Engineer: The target is a cyclic nucleotide-binding domain-containing protein from Fodinibius sp., and the binder is a 76-residue minibinder.
Target sequence: METTIERVIFLQGIELFEDISSEQLAHLAGITKSFSADAGQSLFKEGDRSQSMFILINGNVHLLRDGELRKELTESVAIGVWGFFDGEERLMSATCKEESHFLVIDRIDFYDLLEDRVQLSQGLLKYFVKRIRKLTELSDAVV
Starting binder sequence: QRAADDDDFDDDEDLDEEEWYFLKRVVLRFAKHVLRRFPGSGNSPEFQELLRLMVELVELLARLEAAEERRRRRKR

Structure prediction before any mutation:
Amino acid sequence: METTIERVIFLQGIELFEDISSEQLAHLAGITKSFSADAGQSLFKEGDRSQSMFILINGNVHLLRDGELRKELTESVAIGVWGFFDGEERLMSATCKEESHFLVIDRIDFYDLLEDRVQLSQGLLKYFVKRIRKLTELSDAVV
Amino acid sequence: QRAADDDDFDDDEDLDEEEWYFLKRVVLRFAKHVLRRFPGSGNSPEFQELLRLMVELVELLARLEAAEERRRRRKR
Repeated sequence: METTIERVIFLQGIELFEDISSEQLAHLAGITKSFSADAGQSLFKEGDRSQSMFILINGNVHLLRDGELRKELTESVAIGVWGFFDGEERLMSATCKEESHFLVIDRIDFYDLLEDRVQLSQGLLKYFVKRIRKLTELSDAVV
Repeated sequence: QRAADDDDFDDDEDLDEEEWYFLKRVVLRFAKHVLRRFPGSGNSPEFQELLRLMVELVELLARLEAAEERRRRRKR
């Protein structure tokens, strides 16, 4: 992805950003960095401090917790979201199973961007509300 | 609808106790950060929307915690 427009179009497909306008996504795209990892490369390990979020363009990433595979991810997904927002420890390990390509957002740059852009914060809060509501509905249905 | 963001927030699986603690902590800390940076100049529409989202978030987290407690009691 070589242009800001291409990055905006890609970011529009990421669920974490679904309630963020194209105008605000252009600013978010402006702080992304390209990154590629080889097969077998570790992105981060459980317990590491969260300093960035990885947005998988294509490849194959395994998320592990306590040595157990929890998810296999192949495209268009944000990785390392949980600890990213509070800067605490990674919940899971992430390892590439094949050559993989990402956009990376550094936590420092992200929070610098938020200071002037309340609409970004509103969009992310709206997403969290919708996500928690869905989890609550699934829990109630099981009962 | 395609579920594109399917990493740390997995809506297809039950959360264990550690995952639930992480989710609650992360969301609440982010919400507090947002509220502190938007000082609330009274009646602005932007502030009212943030306040509404915060209230809804707190209510939803309380309901989710209650649902998790019921599930844990059945599992023993």
How does the starting design sit?

Analyst: The binder has an acidic N-terminal loop followed by two helices. In the model, the loop runs past basic target residues: Asp10 pairs with Lys71, Asp11 with Lys134, and Glu13 with Arg70. Helix 1 lays Phe22, Leu23 and Val26 against the target's Trp82, while Phe30 reaches into a cluster that includes Phe85, Leu114, Leu124 and Phe128. Arg25 and Arg29 pair with the target's Asp86. Helix 2 places Leu53, Leu57 and Leu60 along the target's late helix, around Leu125, Val129 and Ile132. Nobody has measured binding here; the structures and the verdicts are all computed.

Engineer: Start with Glu46, at the beginning of helix 2. Could you give me your verdict on E46D: a help, a hindrance, or neither for binding the target?

Analyst: A help, by prediction, so Asp46 enters the running best. Glu46 offers the target's Gln122 only a backbone hydrogen bond. Asp46 keeps that, adds a side-chain hydrogen bond to Gln122 and touches Val118. The shorter acid probably suits this spot better, though Asp6 also gains a hydrogen bond to Tyr127 elsewhere.

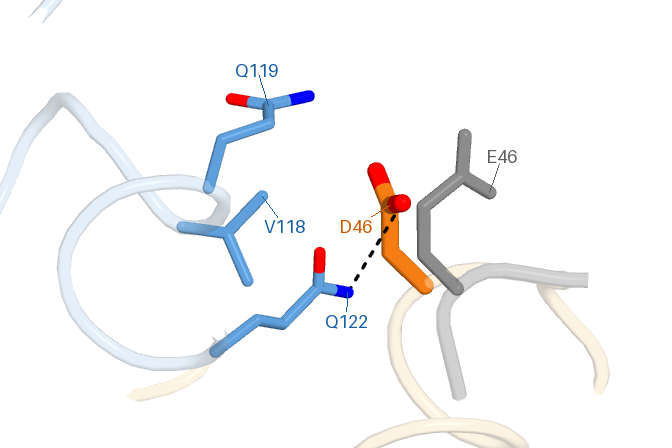
Close-up of E46D, with the old side chain in gray, the new one in orange and the target's Val118, Gln119 and Gln122 in blue. Here and below, any dashes link polar atoms that lie close in one sampled model; a bond that most other predictions lack is treated as absent in the text.

Engineer: Now the middle of helix 1. Suppose F30V were introduced into the running best. What would happen to its binding?

Analyst: It would probably weaken, so Phe30 stays. Phe30 fills a greasy pocket made by the target's Phe85, Tyr111, Leu114, Leu124, Leu125 and Phe128. Val30 keeps only Phe85, Leu124 and Phe128. The likely reason is size: valine is too small to fill the space a phenyl ring occupies.

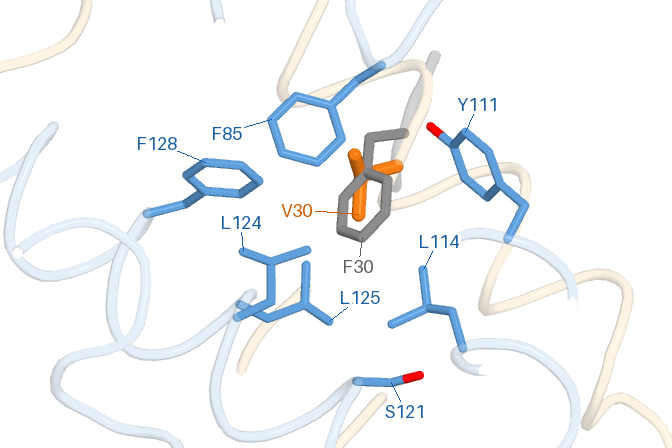
Close-up of F30V with the target's Phe85, Tyr111, Leu114, Ser121, Leu124, Leu125 and Phe128.

Engineer: Back to the start of helix 2. Characterise the binding outcome of D46P.

Analyst: Impaired binding, according to the model, and Asp46 is retained. Pro46 still makes the backbone hydrogen bond to Gln122, but the side-chain hydrogen bond and the contact with Val118 both go. Proline has no polar side-chain group to replace the lost carboxylate, which plausibly accounts for the drop.

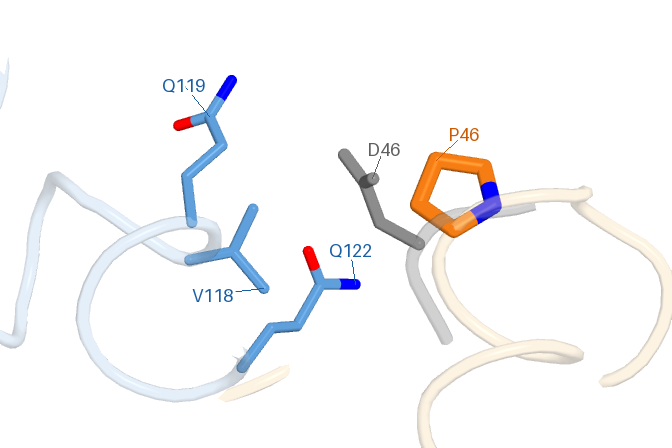
Close-up of D46P with the target's Val118, Gln119 and Gln122.

Engineer: Glu18 opens helix 1 and faces the target's Arg65. Does E18R make the binder stick better to the target?

Analyst: No, predicted binding stays roughly where it was, and Glu18 is kept. Glu18 forms a salt bridge with Arg65. Arg18 lies near that same positive charge, but pairs instead with two acids on the target, Glu46 and Asp66. One plausible reading is that the new attractions offset the lost one.

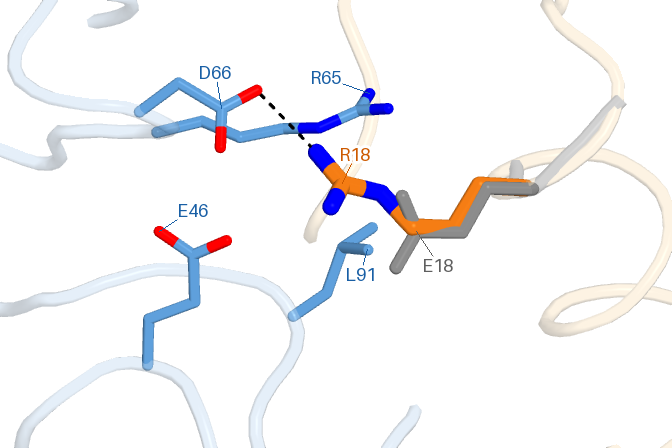
Close-up of E18R with the target's Glu46, Arg65, Asp66 and Leu91.

Engineer: Next is the loop after helix 1, where Phe38 rests on the target's Val118. Is F38Y harmful or helpful to the complex with the target?

Analyst: Helpful, the prediction says, and Tyr38 joins Asp46 in the running best. The contacts at this position don't explain why: Tyr38 touches Val118 just as Phe38 did, and its hydroxyl has no listed partner on the target. Elsewhere, Leu50 gains a contact with Ser121 and Arg63 a salt bridge with Asp140, but whether those matter is unclear.

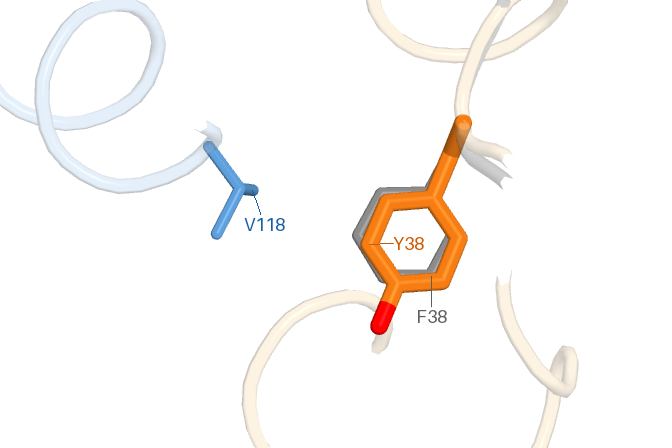
Close-up of F38Y with the target's Val118.

Engineer: In the acidic loop, good or bad for binding: D12E?

Analyst: Neither good nor bad in the prediction, so Asp12 remains. Asp12 only grazes the target's Leu138, and Glu12 settles on nothing. The charge is unchanged and there was little contact to lose, which fits a flat result.

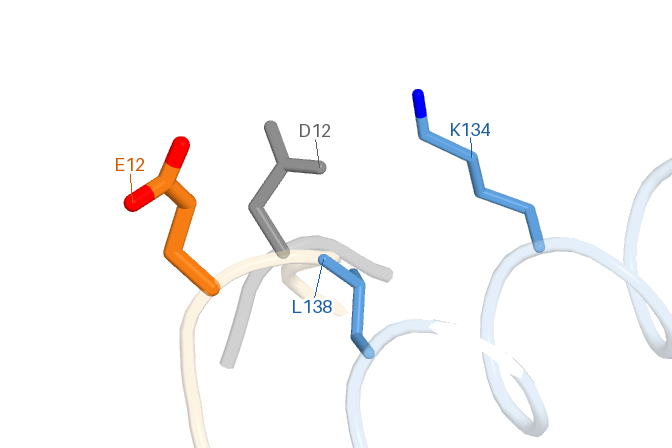
Close-up of D12E with the target's Lys134 and Leu138.

Engineer: Asp5 sits near the front of that loop. What is your verdict on D5T: a help, a hindrance, or neither?

Analyst: Neither, really, as far as the model can tell, and Asp5 stays. Its backbone hydrogen-bonds to the target's Lys71, but its negative charge lies close to Glu15, another acid. Thr5 gives up that hydrogen bond and makes only faint contacts around Glu15, Lys71, Val77 and Ala78. Losing the bond and relieving the like charges may roughly cancel.

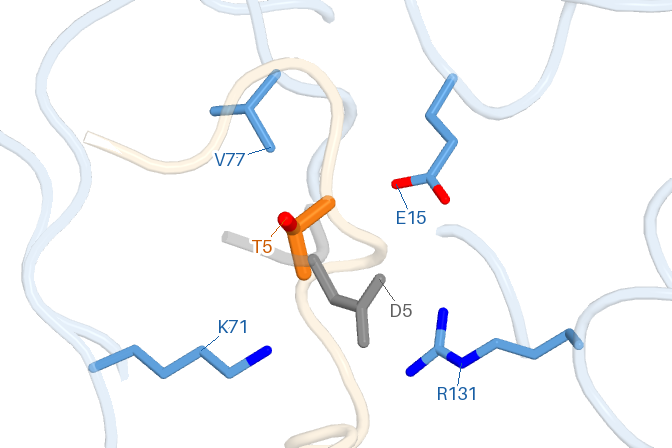
Close-up of D5T with the target's Glu15, Lys71, Val77 and Arg131.

Engineer: Arg29 is on helix 1, facing acidic target residues. Suppose R29T were introduced. What would happen to binding?

Analyst: It would be expected to weaken, so Arg29 is kept. Arg29 holds salt bridges with the target's Asp86 and Glu88. Thr29 still touches Asp86 but carries no charge, so both salt bridges vanish. That loss is the likeliest reason, even though Asp5, Asp7 and Arg74 pick up hydrogen bonds elsewhere.

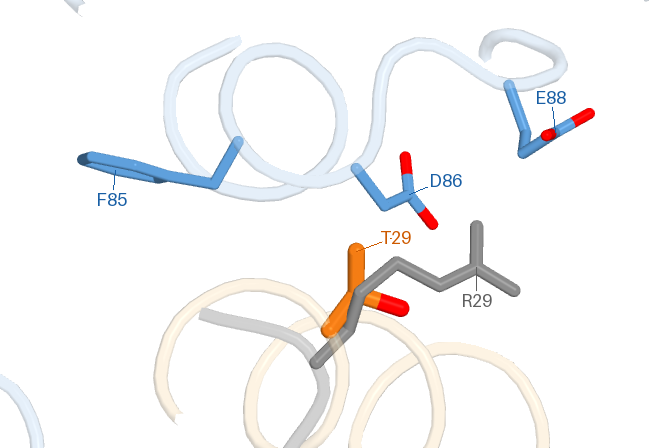
Close-up of R29T with the target's Phe85, Asp86 and Glu88.

Engineer: Characterise the binding outcome of E49A, on helix 2.

Analyst: Badly impaired binding, in the prediction, and Glu49 stays. Its side chain lies against the target's Gln122, while Ala49 scarcely reaches it. Neighbouring Leu50 also gives up Val118 and Ser121 for Leu125. Alanine's small size probably explains the lost contact, but these changes look modest beside so large a drop.

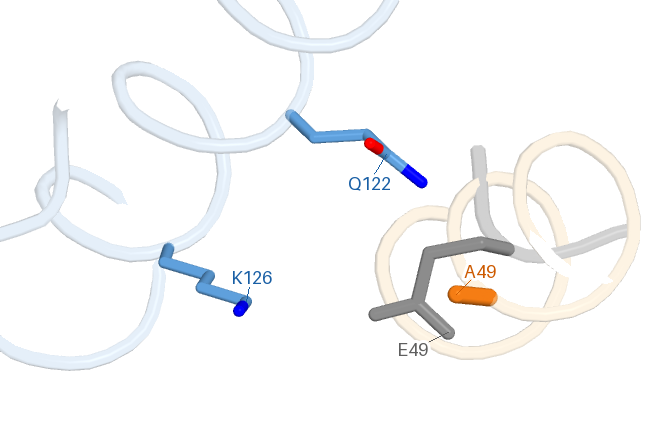
Close-up of E49A with the target's Gln122 and Lys126.

Engineer: Further along helix 2, Leu57 meets the target's Phe128 and Val129. Does L57Y make the binder stick better?

Analyst: No, it is predicted to make binding much worse, and Leu57 remains. Tyr57 has no steady contact with the target, and the whole binder shifts in the model. A bulkier, more polar side chain probably doesn't fit where leucine did. With the pose moved, the other contact changes can't be read one by one.

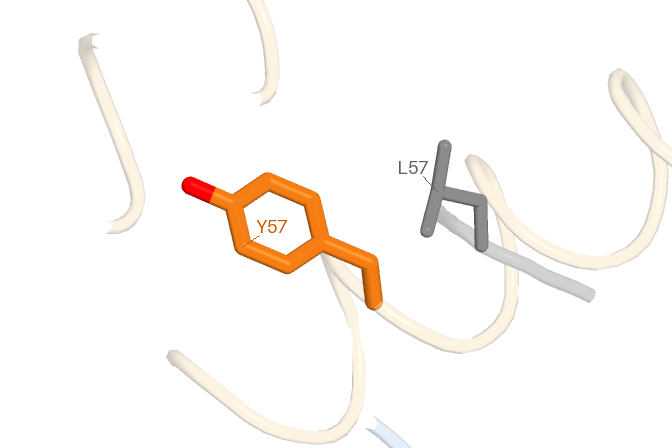
Close-up of L57Y with the old binder laid onto the new pose; no target residue is close enough to be drawn.

Engineer: Val26 on helix 1 touches the target's Trp82 and Asp86. Is V26N harmful or helpful?

Analyst: Harmful, by the model's reckoning, so Val26 holds its place. Yet Asn26 gains hydrogen bonds, to Asp86 and to the backbone of Trp82, Phe85 and Asp86, and still touches Trp82. More hydrogen bonds don't guarantee a better ranking. Perhaps a polar amide pays too much to be buried here; Arg29 also loses its salt bridge with Asp86.

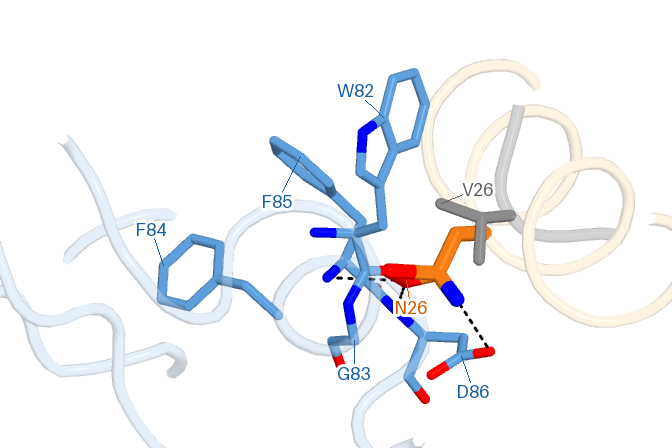
Close-up of V26N with the target's Trp82, Gly83, Phe84, Phe85 and Asp86.

Engineer: Glu19, at the start of helix 1, pairs with both Arg65 and Arg70 on the target. Good or bad for binding: E19D?

Analyst: Bad, and by a wide margin in the prediction; Glu19 stays. Asp19 keeps the salt bridge with Arg65 but loses the one with Arg70. Its side chain is shorter, which probably limits its reach. Asp16 also loses its salt bridge with Arg65, and Arg63 its link to Asp140, so the size of the drop can't be pinned on one contact.

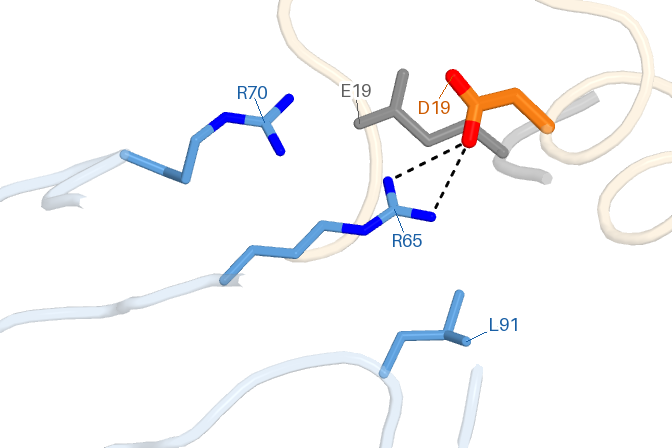
Close-up of E19D with the target's Arg65, Arg70 and Leu91.

Engineer: Leu64, late in helix 2, rests on the target's Leu135. What is your verdict on L64Q: a help, a hindrance, or neither?

Analyst: A help, the model predicts, so Gln64 joins Asp46 and Tyr38 in the running best. Gln64 leaves Leu135 and lies against Thr136, while the binder's Trp20 takes up contact with Leu135. A polar side chain may suit polar Thr136, with Trp20 covering the greasy neighbour. Arg63 and Ala67 lose contacts nearby, so the gain isn't simply a matter of more contacts.

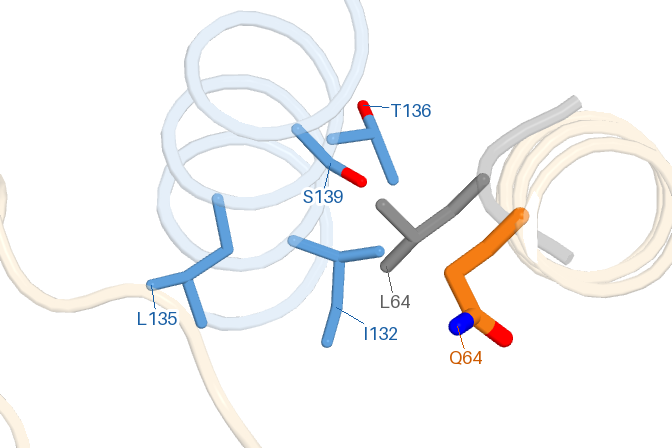
Close-up of L64Q with the target's Ile132, Leu135, Thr136 and Ser139.

Engineer: Return to position 26 on that new background. Suppose V26I were introduced. What would happen to binding?

Analyst: Probably little change at all, on the model's evidence, and Val26 is kept. Ile26 touches the same two target residues, Trp82 and Asp86. It is slightly larger but just as nonpolar, which fits the level result. The acidic loop rearranges a little without a net effect.

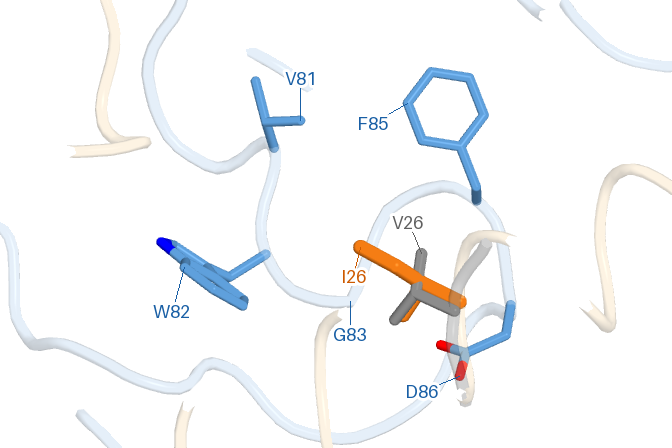
Close-up of V26I with the target's Val81, Trp82, Gly83, Phe85 and Asp86.

Engineer: Characterise the binding outcome of R63K, on helix 2.

Analyst: Unchanged binding, as predicted, and Arg63 stays. Both Arg63 and Lys63 come only loosely near the target's Asp140. Swapping one positive charge for another at a weak contact would be expected to matter little.

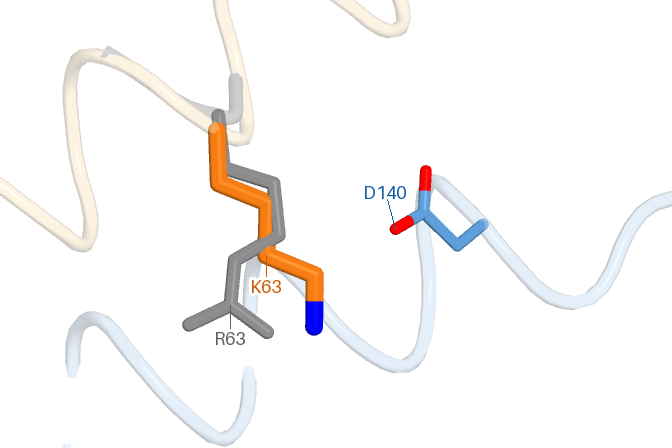
Close-up of R63K with the target's Asp140.

Engineer: Now E19D again, but with Gln64 in place. Does it make the binder stick better this time?

Analyst: No, predicted binding stays roughly where it was, and Glu19 is kept. As before, Asp19 holds Arg65 and loses Arg70, yet the heavy penalty seen with Leu64 is absent. The local contacts don't explain the difference. The cost of this mutation seems to depend on the rest of the design, or the predictions are uncertain here.

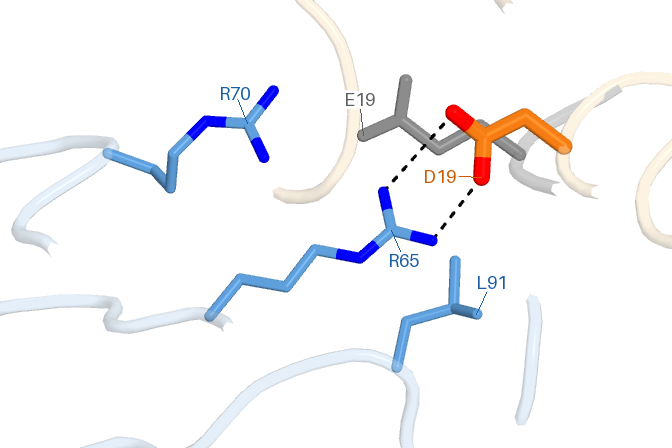
Close-up of E19D, on the background carrying Gln64, with the target's Arg65, Arg70 and Leu91.

Engineer: Position 18 once more. Is E18K harmful or helpful to the complex?

Analyst: Neither; roughly neutral in the model, and Glu18 remains. Lys18 swaps a salt bridge with the target's Arg65 for a nearby like charge, and unlike Arg18 it finds no acidic partner. Glu19 still pairs with Arg65, which may be why the swap costs so little.

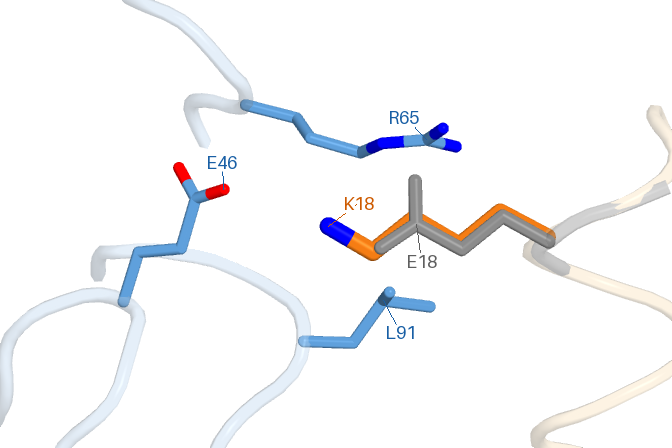
Close-up of E18K with the target's Glu46, Arg65 and Leu91.

Engineer: And position 46, this time turning the aspartate back into glutamate. Good or bad for binding: D46E?

Analyst: Bad, the prediction says, so Asp46 stays. Glu46 keeps the backbone hydrogen bond to Gln122 but loses the side-chain one and the contact with Val118, mirroring the first design. Glu49 and Leu50 also lose contacts nearby. The extra length of glutamate seems to suit this spot less well.

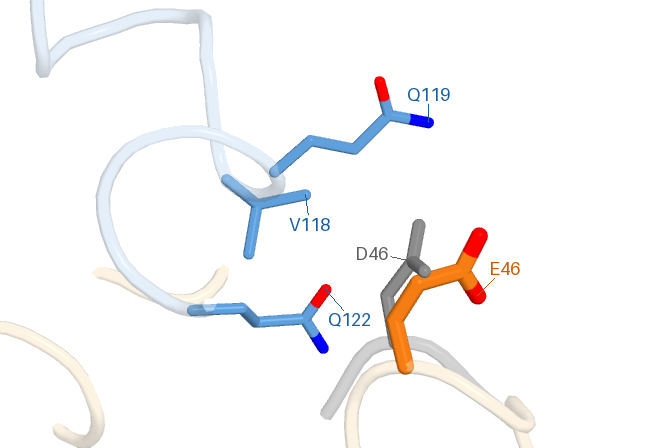
Close-up of D46E with the target's Val118, Gln119 and Gln122.

Engineer: Which design finishes on top, then?

Analyst: The one carrying E46D/F38Y/L64Q, which is predicted to bind far better than the starting design.
Final binder sequence: QRAADDDDFDDDEDLDEEEWYFLKRVVLRFAKHVLRRYPGSGNSPDFQELLRLMVELVELLARQEAAEERRRRRKR

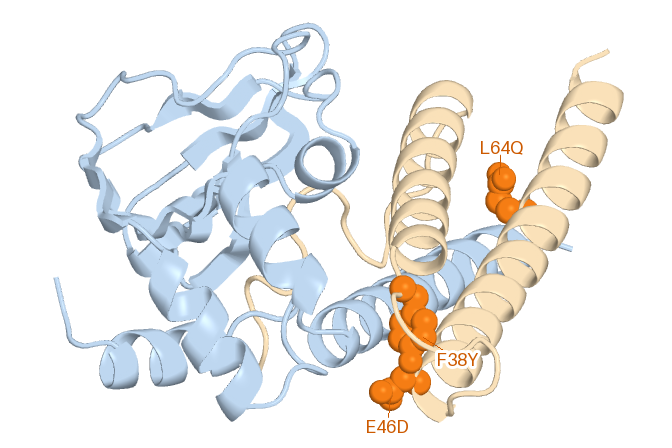
The whole final complex, with the target in pale blue, the binder in pale orange and the side chains that differ from the start as orange spheres.

Engineer: What does this target want from a binder?

Analyst: The predictions favor a nonpolar core flanked by well-placed charges. On helix 1, position 30 wants a large aromatic side chain for the pocket around Phe85 and Phe128; valine is too small. Position 26 takes valine or isoleucine beside Trp82, but not asparagine. On helix 2, position 57 wants leucine against Phe128 and Val129, not tyrosine.

Among the polar positions, 29 wants arginine for the target's Asp86 and Glu88. Position 46 wants aspartate, which does better than glutamate or proline beside Gln122. Position 49 should keep glutamate rather than shrink to alanine. At position 19 glutamate is the safer choice, since aspartate was costly on one background and neutral on another.

Tyrosine at 38 and glutamine at 64 are favored too, though the reason is unclear for the first and tentative for the second. Positions 5, 12, 18 and 63 tolerated the swaps tried, so they look like poor places to seek large gains. Above all, avoid trimming side chains that fill the core or burying polar ones there, and don't judge a mutation by its count of hydrogen bonds alone.